Student: The target is a thermostable hemolysin from Sphingomonas: MHDTAIRSLIADRYAAVHAAFPPSDYPTYLSVGQPEAPQAVLGFRAADAGALLLERYIDQPIELMLSERFGRSIARHRIAEIGNHASHRPAATIALWREAAAALQGQADIAVAVLTQPLRAMFARLDLPIVVLAPARIEAVAAEASRWGQYYDSDPMLCAGDVALCREKLLRTSMRRTFS

The starting design is a 63-residue minibinder: KENVYFDSADERAKFIANYKKTVKVPEGKTLYLNFGKEEVDGKEKYLLQISILTKEELEKKKQ

In silico complex, binder last:
Amino acid sequence: MHDTAIRSLIADRYAAVHAAFPPSDYPTYLSVGQPEAPQAVLGFRAADAGALLLERYIDQPIELMLSERFGRSIARHRIAEIGNHASHRPAATIALWREAAAALQGQADIAVAVLTQPLRAMFARLDLPIVVLAPARIEAVAAEASRWGQYYDSDPMLCAGDVALCREKLLRTSMRRTFS
Amino acid sequence: KENVYFDSADERAKFIANYKKTVKVPEGKTLYLNFGKEEVDGKEKYLLQISILTKEELEKKKQ
């Protein structure tokens, strides 16, 4: 069914782009496109469900790093980790992340993700208010490095974004087509 | 599997927020949400397709 197609999209894109075979074990996956042939996918989890993979790249819990960066207390249950993003094309990426921001609004204030340089560049062109927290260095996953292939050549960075503000910016792209 | 239709993306997002609070996903299963749009009776509707499956259930269906 479509969850097999989703996992295949993740596996095929990571293998093709990075020669990588990451785990795909998020409790929730979001996708756009046809169920049997998804155009883009991502997974997410709430940070309070346990330790996060992305916390390997930093030396403190994510909620403490975010509280320090944003100058206010940010509760762990209001943080969502996004991962396992795969997409066939930029338009599908934009549509998916718009829907993800909408789905997370109301249950998360901040989303965190490791973003490759091409994805950061796309989000910058969309004027998304994304902040870089830390480099995602290969040394943090040395024991599993073979699973990640050339992923770390993409200059991945741990990033954070305010869910409501990012949704607002993503909706502006959608509104451009509606009035003719 | 369940298909749910909405008049707007905002209504779909509100549904998902409430659904996540009330849904019980058994250990070992994964929640899949697919976002779509369809025209129904001349009106654009927002579609949410919901599935909760294990890898094992999925692998059996492929056979």

How does it sit on the target?

Tutor: None of these binders has been made or assayed; all structures and outcomes are computed. The binder's second strand pairs with a target strand, its Leu31, Leu33 and Phe35 making backbone hydrogen bonds along target Pro27, Tyr29 and Ser31. On the binder's first helix, Asp10 and Arg12 form salt bridges with target Arg167 and Glu99 respectively, while Ala13 and Ile16 rest against target Ala102 and Ala103.

Student: Does F35Y help or hurt?

Tutor: It hurts predicted binding. On the pairing strand, binder Phe35 lies against target Leu30 and Glu99. The tyrosine keeps Leu30 but trades Glu99 for target Thr28, Phe44 and Ala103, and the binder sits differently. The added hydroxyl may be hard to accommodate in the original arrangement. The starting design remains the incumbent, our best so far.

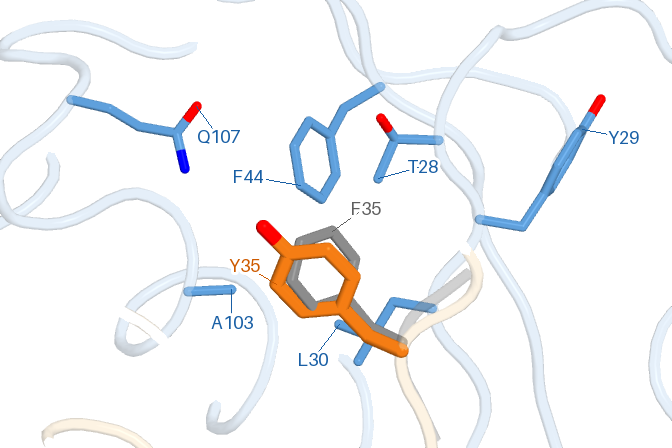
F35Y near target Leu30, Phe44 and Ala103, with the old binder laid onto the new pose, the old side chain gray, the new one orange and target residues blue. Each close-up shows one of several predicted models, with close polar atoms joined by dashes; the discussion ignores those that don't recur across predictions.

Student: True or false: Y32F would cost the binder some binding.

Tutor: False; binding is predicted to hold. Binder Tyr32, on the same strand, touches target Ile6 and Tyr29 and hydrogen-bonds to Arg7. Phenylalanine gives up that bond, keeps the other contacts and also meets target Asp3. This suggests that the ring matters more than its hydroxyl here. The incumbent keeps tyrosine.

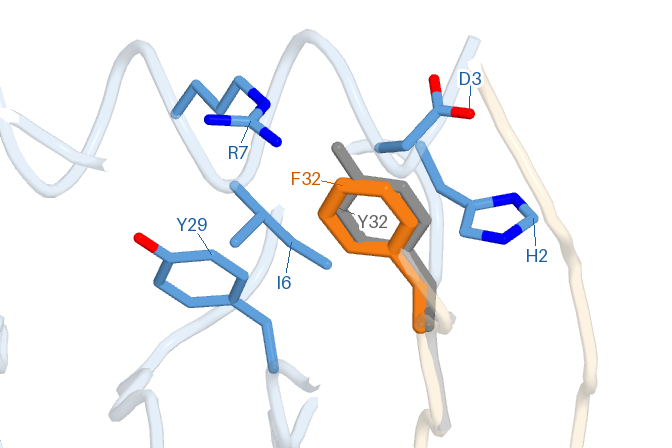
Y32F with target Asp3, Ile6, Arg7 and Tyr29.

Student: Can you tell me whether L33F improves affinity?

Tutor: No, predicted affinity is steady. Both residues make the backbone bonds to target Tyr29 and Ser31 and lean on Leu30. The larger ring also reaches target Thr28, with no evident benefit, so leucine stays.

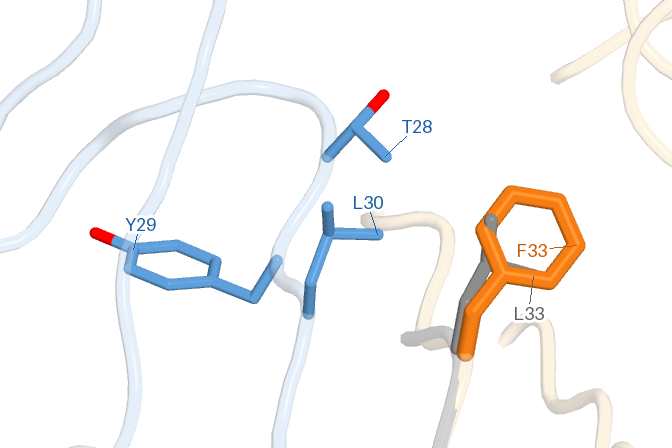
L33F beside target Thr28, Tyr29 and Leu30.

Student: If K62L were adopted, would it be worth keeping?

Tutor: Yes, modelled binding improves. Lys62, on the binder's second helix, has no lasting contact with the target, whereas leucine settles against target Tyr29. A nonpolar side chain plausibly suits that aromatic surface better than a charged one. The binder also shifts, and its Tyr32 now touches and hydrogen-bonds to target Ser31, which may contribute. This mutant becomes the incumbent.

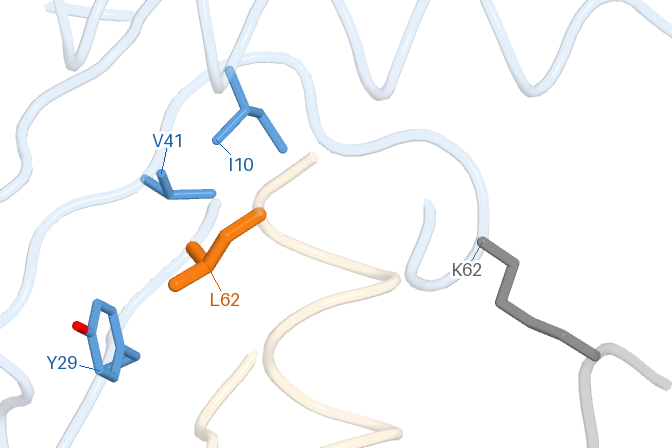
K62L near target Ile10, Tyr29 and Val41, with the old binder laid onto the new pose.

Student: Would N34K count as an affinity-maturing substitution?

Tutor: No, it sharply erodes predicted affinity. Binder Asn34, on the pairing strand, hydrogen-bonds to target Ser31 and the backbone of Gly33, and touches Pro35. Lysine still touches Pro35 but bonds to the backbone of target Gln34 and Pro35 instead. The long side chain seems to overshoot the partners that the short amide fits.

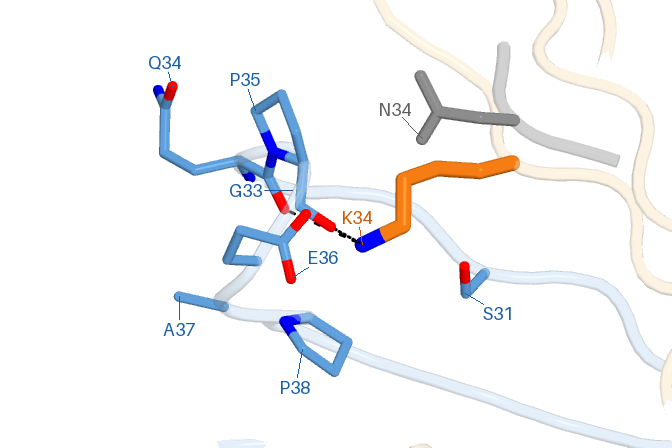
N34K with target Ser31, Gly33, Gln34 and Pro35.

Student: Does F35K help or hurt?

Tutor: It hurts badly in the prediction. Binder Phe35 covers target Leu30 and Glu99 and makes a backbone bond to Ser31. With lysine, the binder cannot be placed reliably, so there are no new contacts to interpret. Losing a hydrophobic ring and bringing a charge beside Leu30 is a plausible cause.

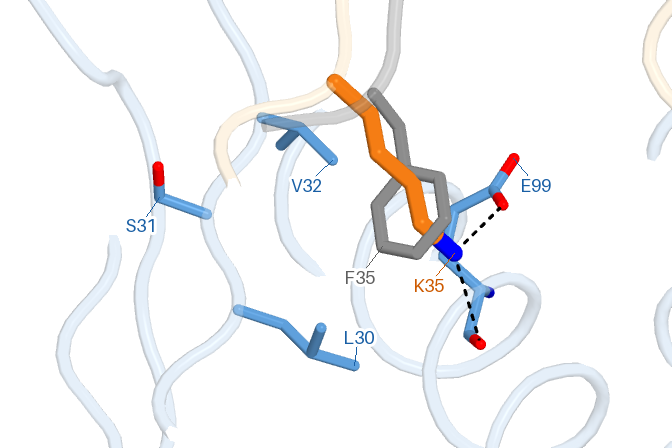
F35K with target Leu30, Ser31, Val32 and Glu99.

Student: True or false: Y32E would give up some binding.

Tutor: True, computed binding falls. In the incumbent, Tyr32 lies against target Tyr29 and Ser31 and hydrogen-bonds to the latter. Glutamate loses these contacts as the binder shifts, touching target Ile6 and coming close to Asp3. Both the missing ring and repulsion between the two acids probably count against it.

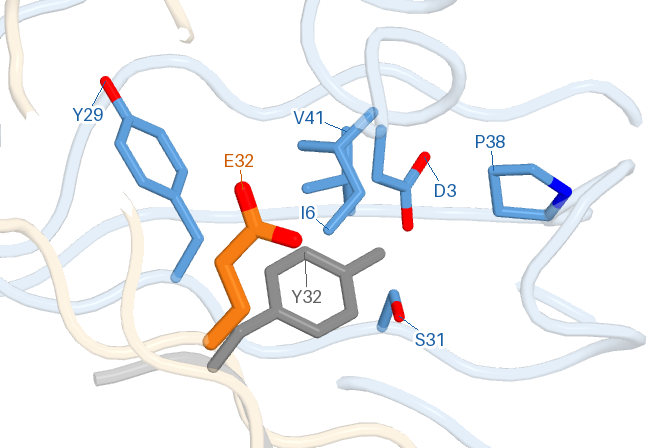
Y32E among target Asp3, Ile6, Tyr29 and Ser31.

Student: Does Q63Y improve the binder's affinity?

Tutor: No, it is expected to stay level. Gln63, the binder's terminal residue, only grazes target Leu9, and tyrosine finds no consistent partner. A ring presumably adds little with nothing to rest on, and the incumbent is unchanged.

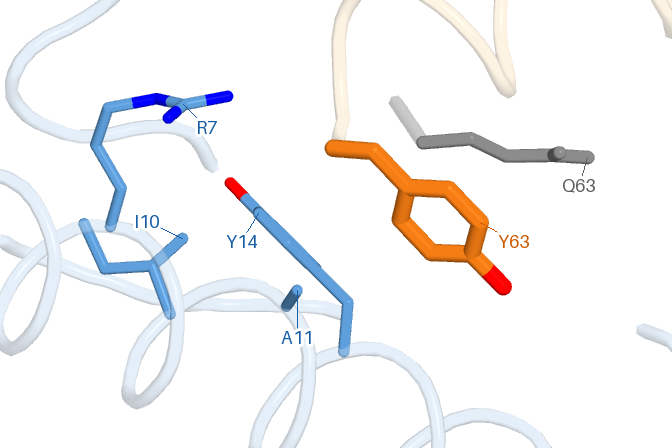
Q63Y with target Arg7, Ile10, Ala11 and Tyr14.

Student: Would D10W be worth keeping for binding purposes?

Tutor: No, predicted binding declines steeply. Asp10, on the binder's first helix, pairs with target Arg167, while tryptophan makes no stable contact with the target. The lost salt bridge may be responsible, but so may the exposed, bulky ring, and this mutant cannot separate the two.

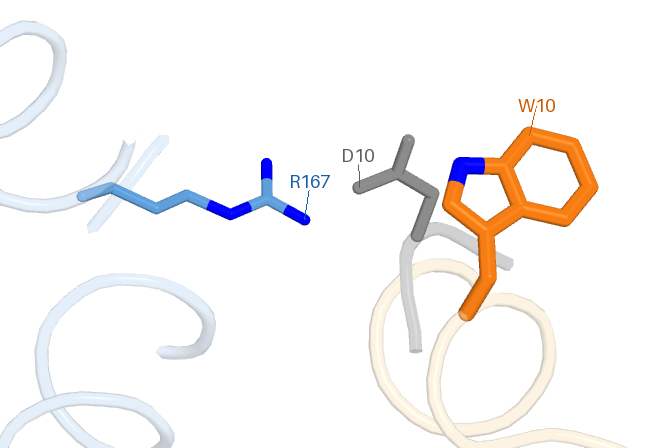
D10W and target Arg167.

Student: Is R12N an affinity-maturing change?

Tutor: No, modelled affinity erodes severely. Arg12, on the same helix, forms a salt bridge with target Glu99, which the short, neutral asparagine scarcely reaches. Binder Phe35 gains a backbone bond to target Gly33, but that does not rescue the mutant. The position appears to need length and positive charge.

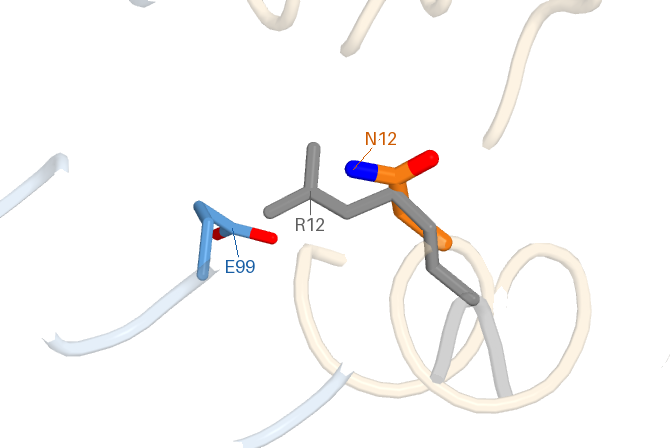
R12N and target Glu99.

Student: Does Q63E help or hurt?

Tutor: Neither, by prediction. The glancing contact of binder Gln63 with target Leu9 disappears, and glutamate finds nothing steady in its place. Binder Asn34 also loses touch with target Pro35, at no apparent cost. As with tyrosine, the chain's end seems tolerant, and glutamine stays.

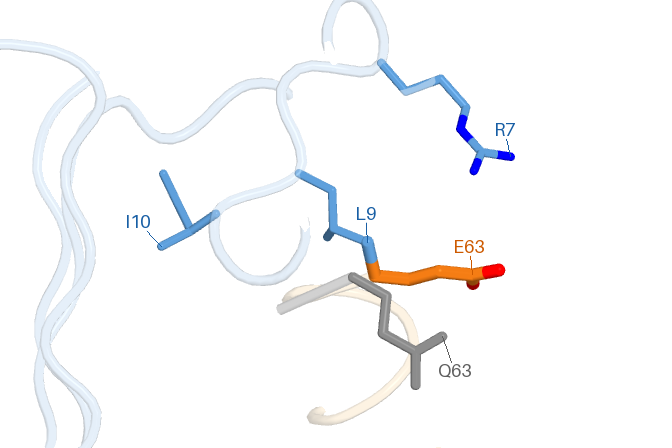
Q63E with target Arg7, Leu9 and Ile10.

Student: True or false: L31Y would cost some binding.

Tutor: True, a loss is predicted. Like leucine, tyrosine makes the strand's backbone bonds to target Pro27 and Tyr29 and rests on Thr28, so its own contacts don't explain the result. Elsewhere, binder Lys20 comes away from target Phe44, and binder Asn34 from target Pro35. Perhaps the larger ring disturbs the fit at a distance.

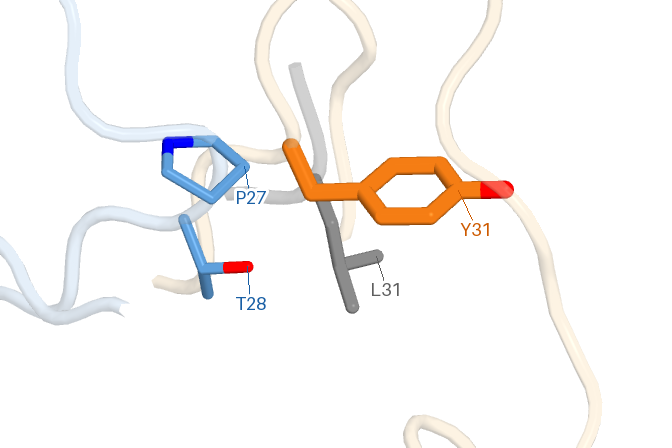
L31Y beside target Pro27 and Thr28.

Student: Can you tell me whether L62A improves affinity?

Tutor: No, computed affinity drops. Binder Leu62 reaches from the second helix to target Tyr29; with alanine that contact is gone and the binder shifts. Since lysine also ranks below leucine, the position seems to need a side chain that is both nonpolar and long enough to span the gap.

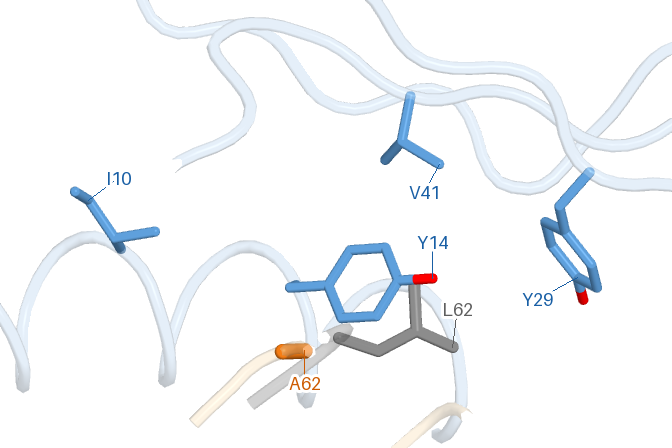
L62A with target Ile10, Tyr14, Tyr29 and Val41.

Student: If N34T were adopted, would it earn its place?

Tutor: No, binding is predicted to decline. Threonine preserves the hydrogen bond that binder Asn34 makes to target Ser31, but loses the Gly33 bond and the Pro35 contact. It generally suits strands, yet seems too short to reach this target loop. Keeping the Ser31 bond may be why it suffers less than lysine.

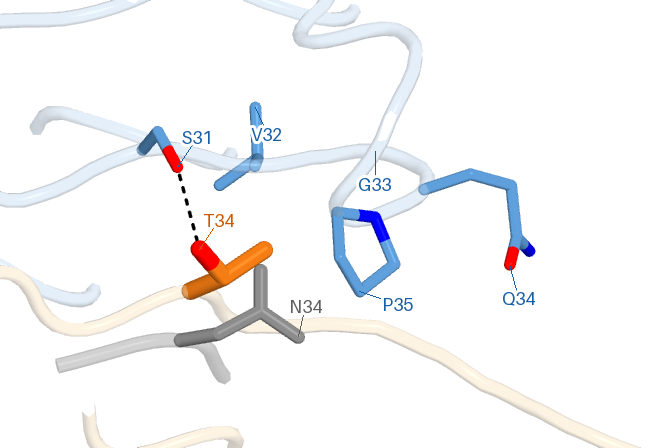
N34T with target Ser31, Gly33 and Pro35.

Student: Would I16T be considered affinity-maturing?

Tutor: Yes, it raises predicted affinity. Isoleucine and threonine both sit on the binder's first helix against target Ala103, so the contact changes lie elsewhere. Binder Tyr19 now meets target Phe44 and hydrogen-bonds to Gln107, and binder Phe35 adds a backbone bond to target Gly33. In exchange, binder Asp10 loses its salt bridge with target Arg167, and binder Lys20 leaves target Thr28 and Phe44. The smaller side chain may let the helix settle a little differently. This mutant becomes the incumbent.

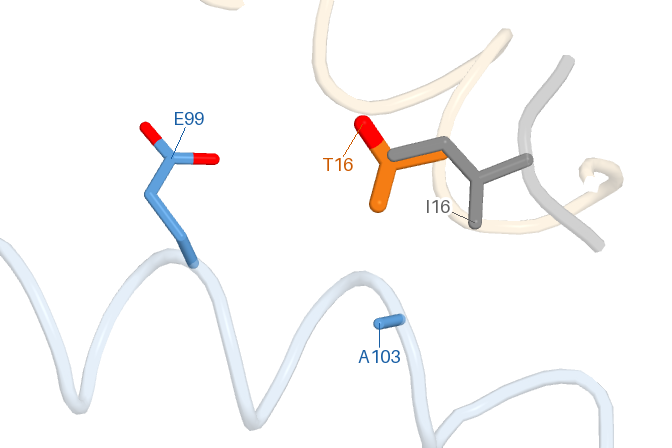
I16T with target Glu99 and Ala103.

Student: Which design ranks highest overall?

Tutor: The one carrying K62L+I16T. Its predicted binding is far better than the starting design's, and its interface is modelled with confidence. Its sequence is: KENVYFDSADERAKFTANYKKTVKVPEGKTLYLNFGKEEVDGKEKYLLQISILTKEELEKKLQ

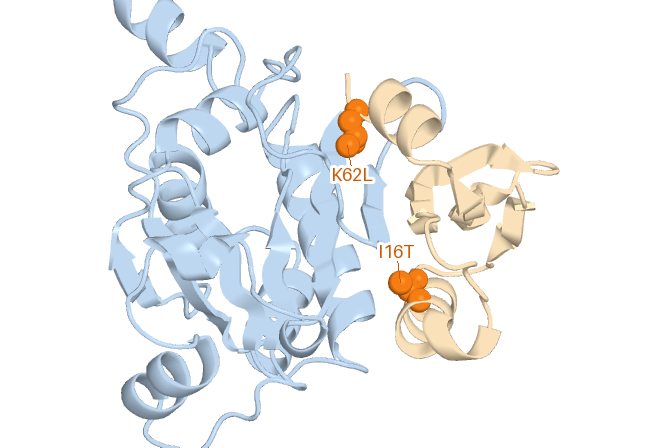
The whole final complex, with the target pale blue, the binder pale orange and the K62L+I16T side chains as orange spheres.

Student: So what does this target want from a binder?

Tutor: The predictions favor a strand whose backbone pairs along the target from Pro27 to Gly33. On that binder strand they favor leucine over tyrosine at 31, an aromatic ring at 32, leucine or phenylalanine at 33, asparagine at 34 to bridge target Ser31 and Gly33, and phenylalanine at 35 against target Leu30.

On the binder's helices, they favor Arg12 opposite target Glu99, Leu62 against target Tyr29, and threonine over isoleucine at 16, with Tyr19 reaching target Phe44 and Gln107. Aspartate is preferred to tryptophan at binder position 10, although the best design does without its salt bridge. Position 63 is indifferent among the residues tried.

They weigh against lysine or tyrosine at 35, lysine or threonine at 34, an acid at 32 near target Asp3, and side chains at 12 or 62 too short to engage their partners.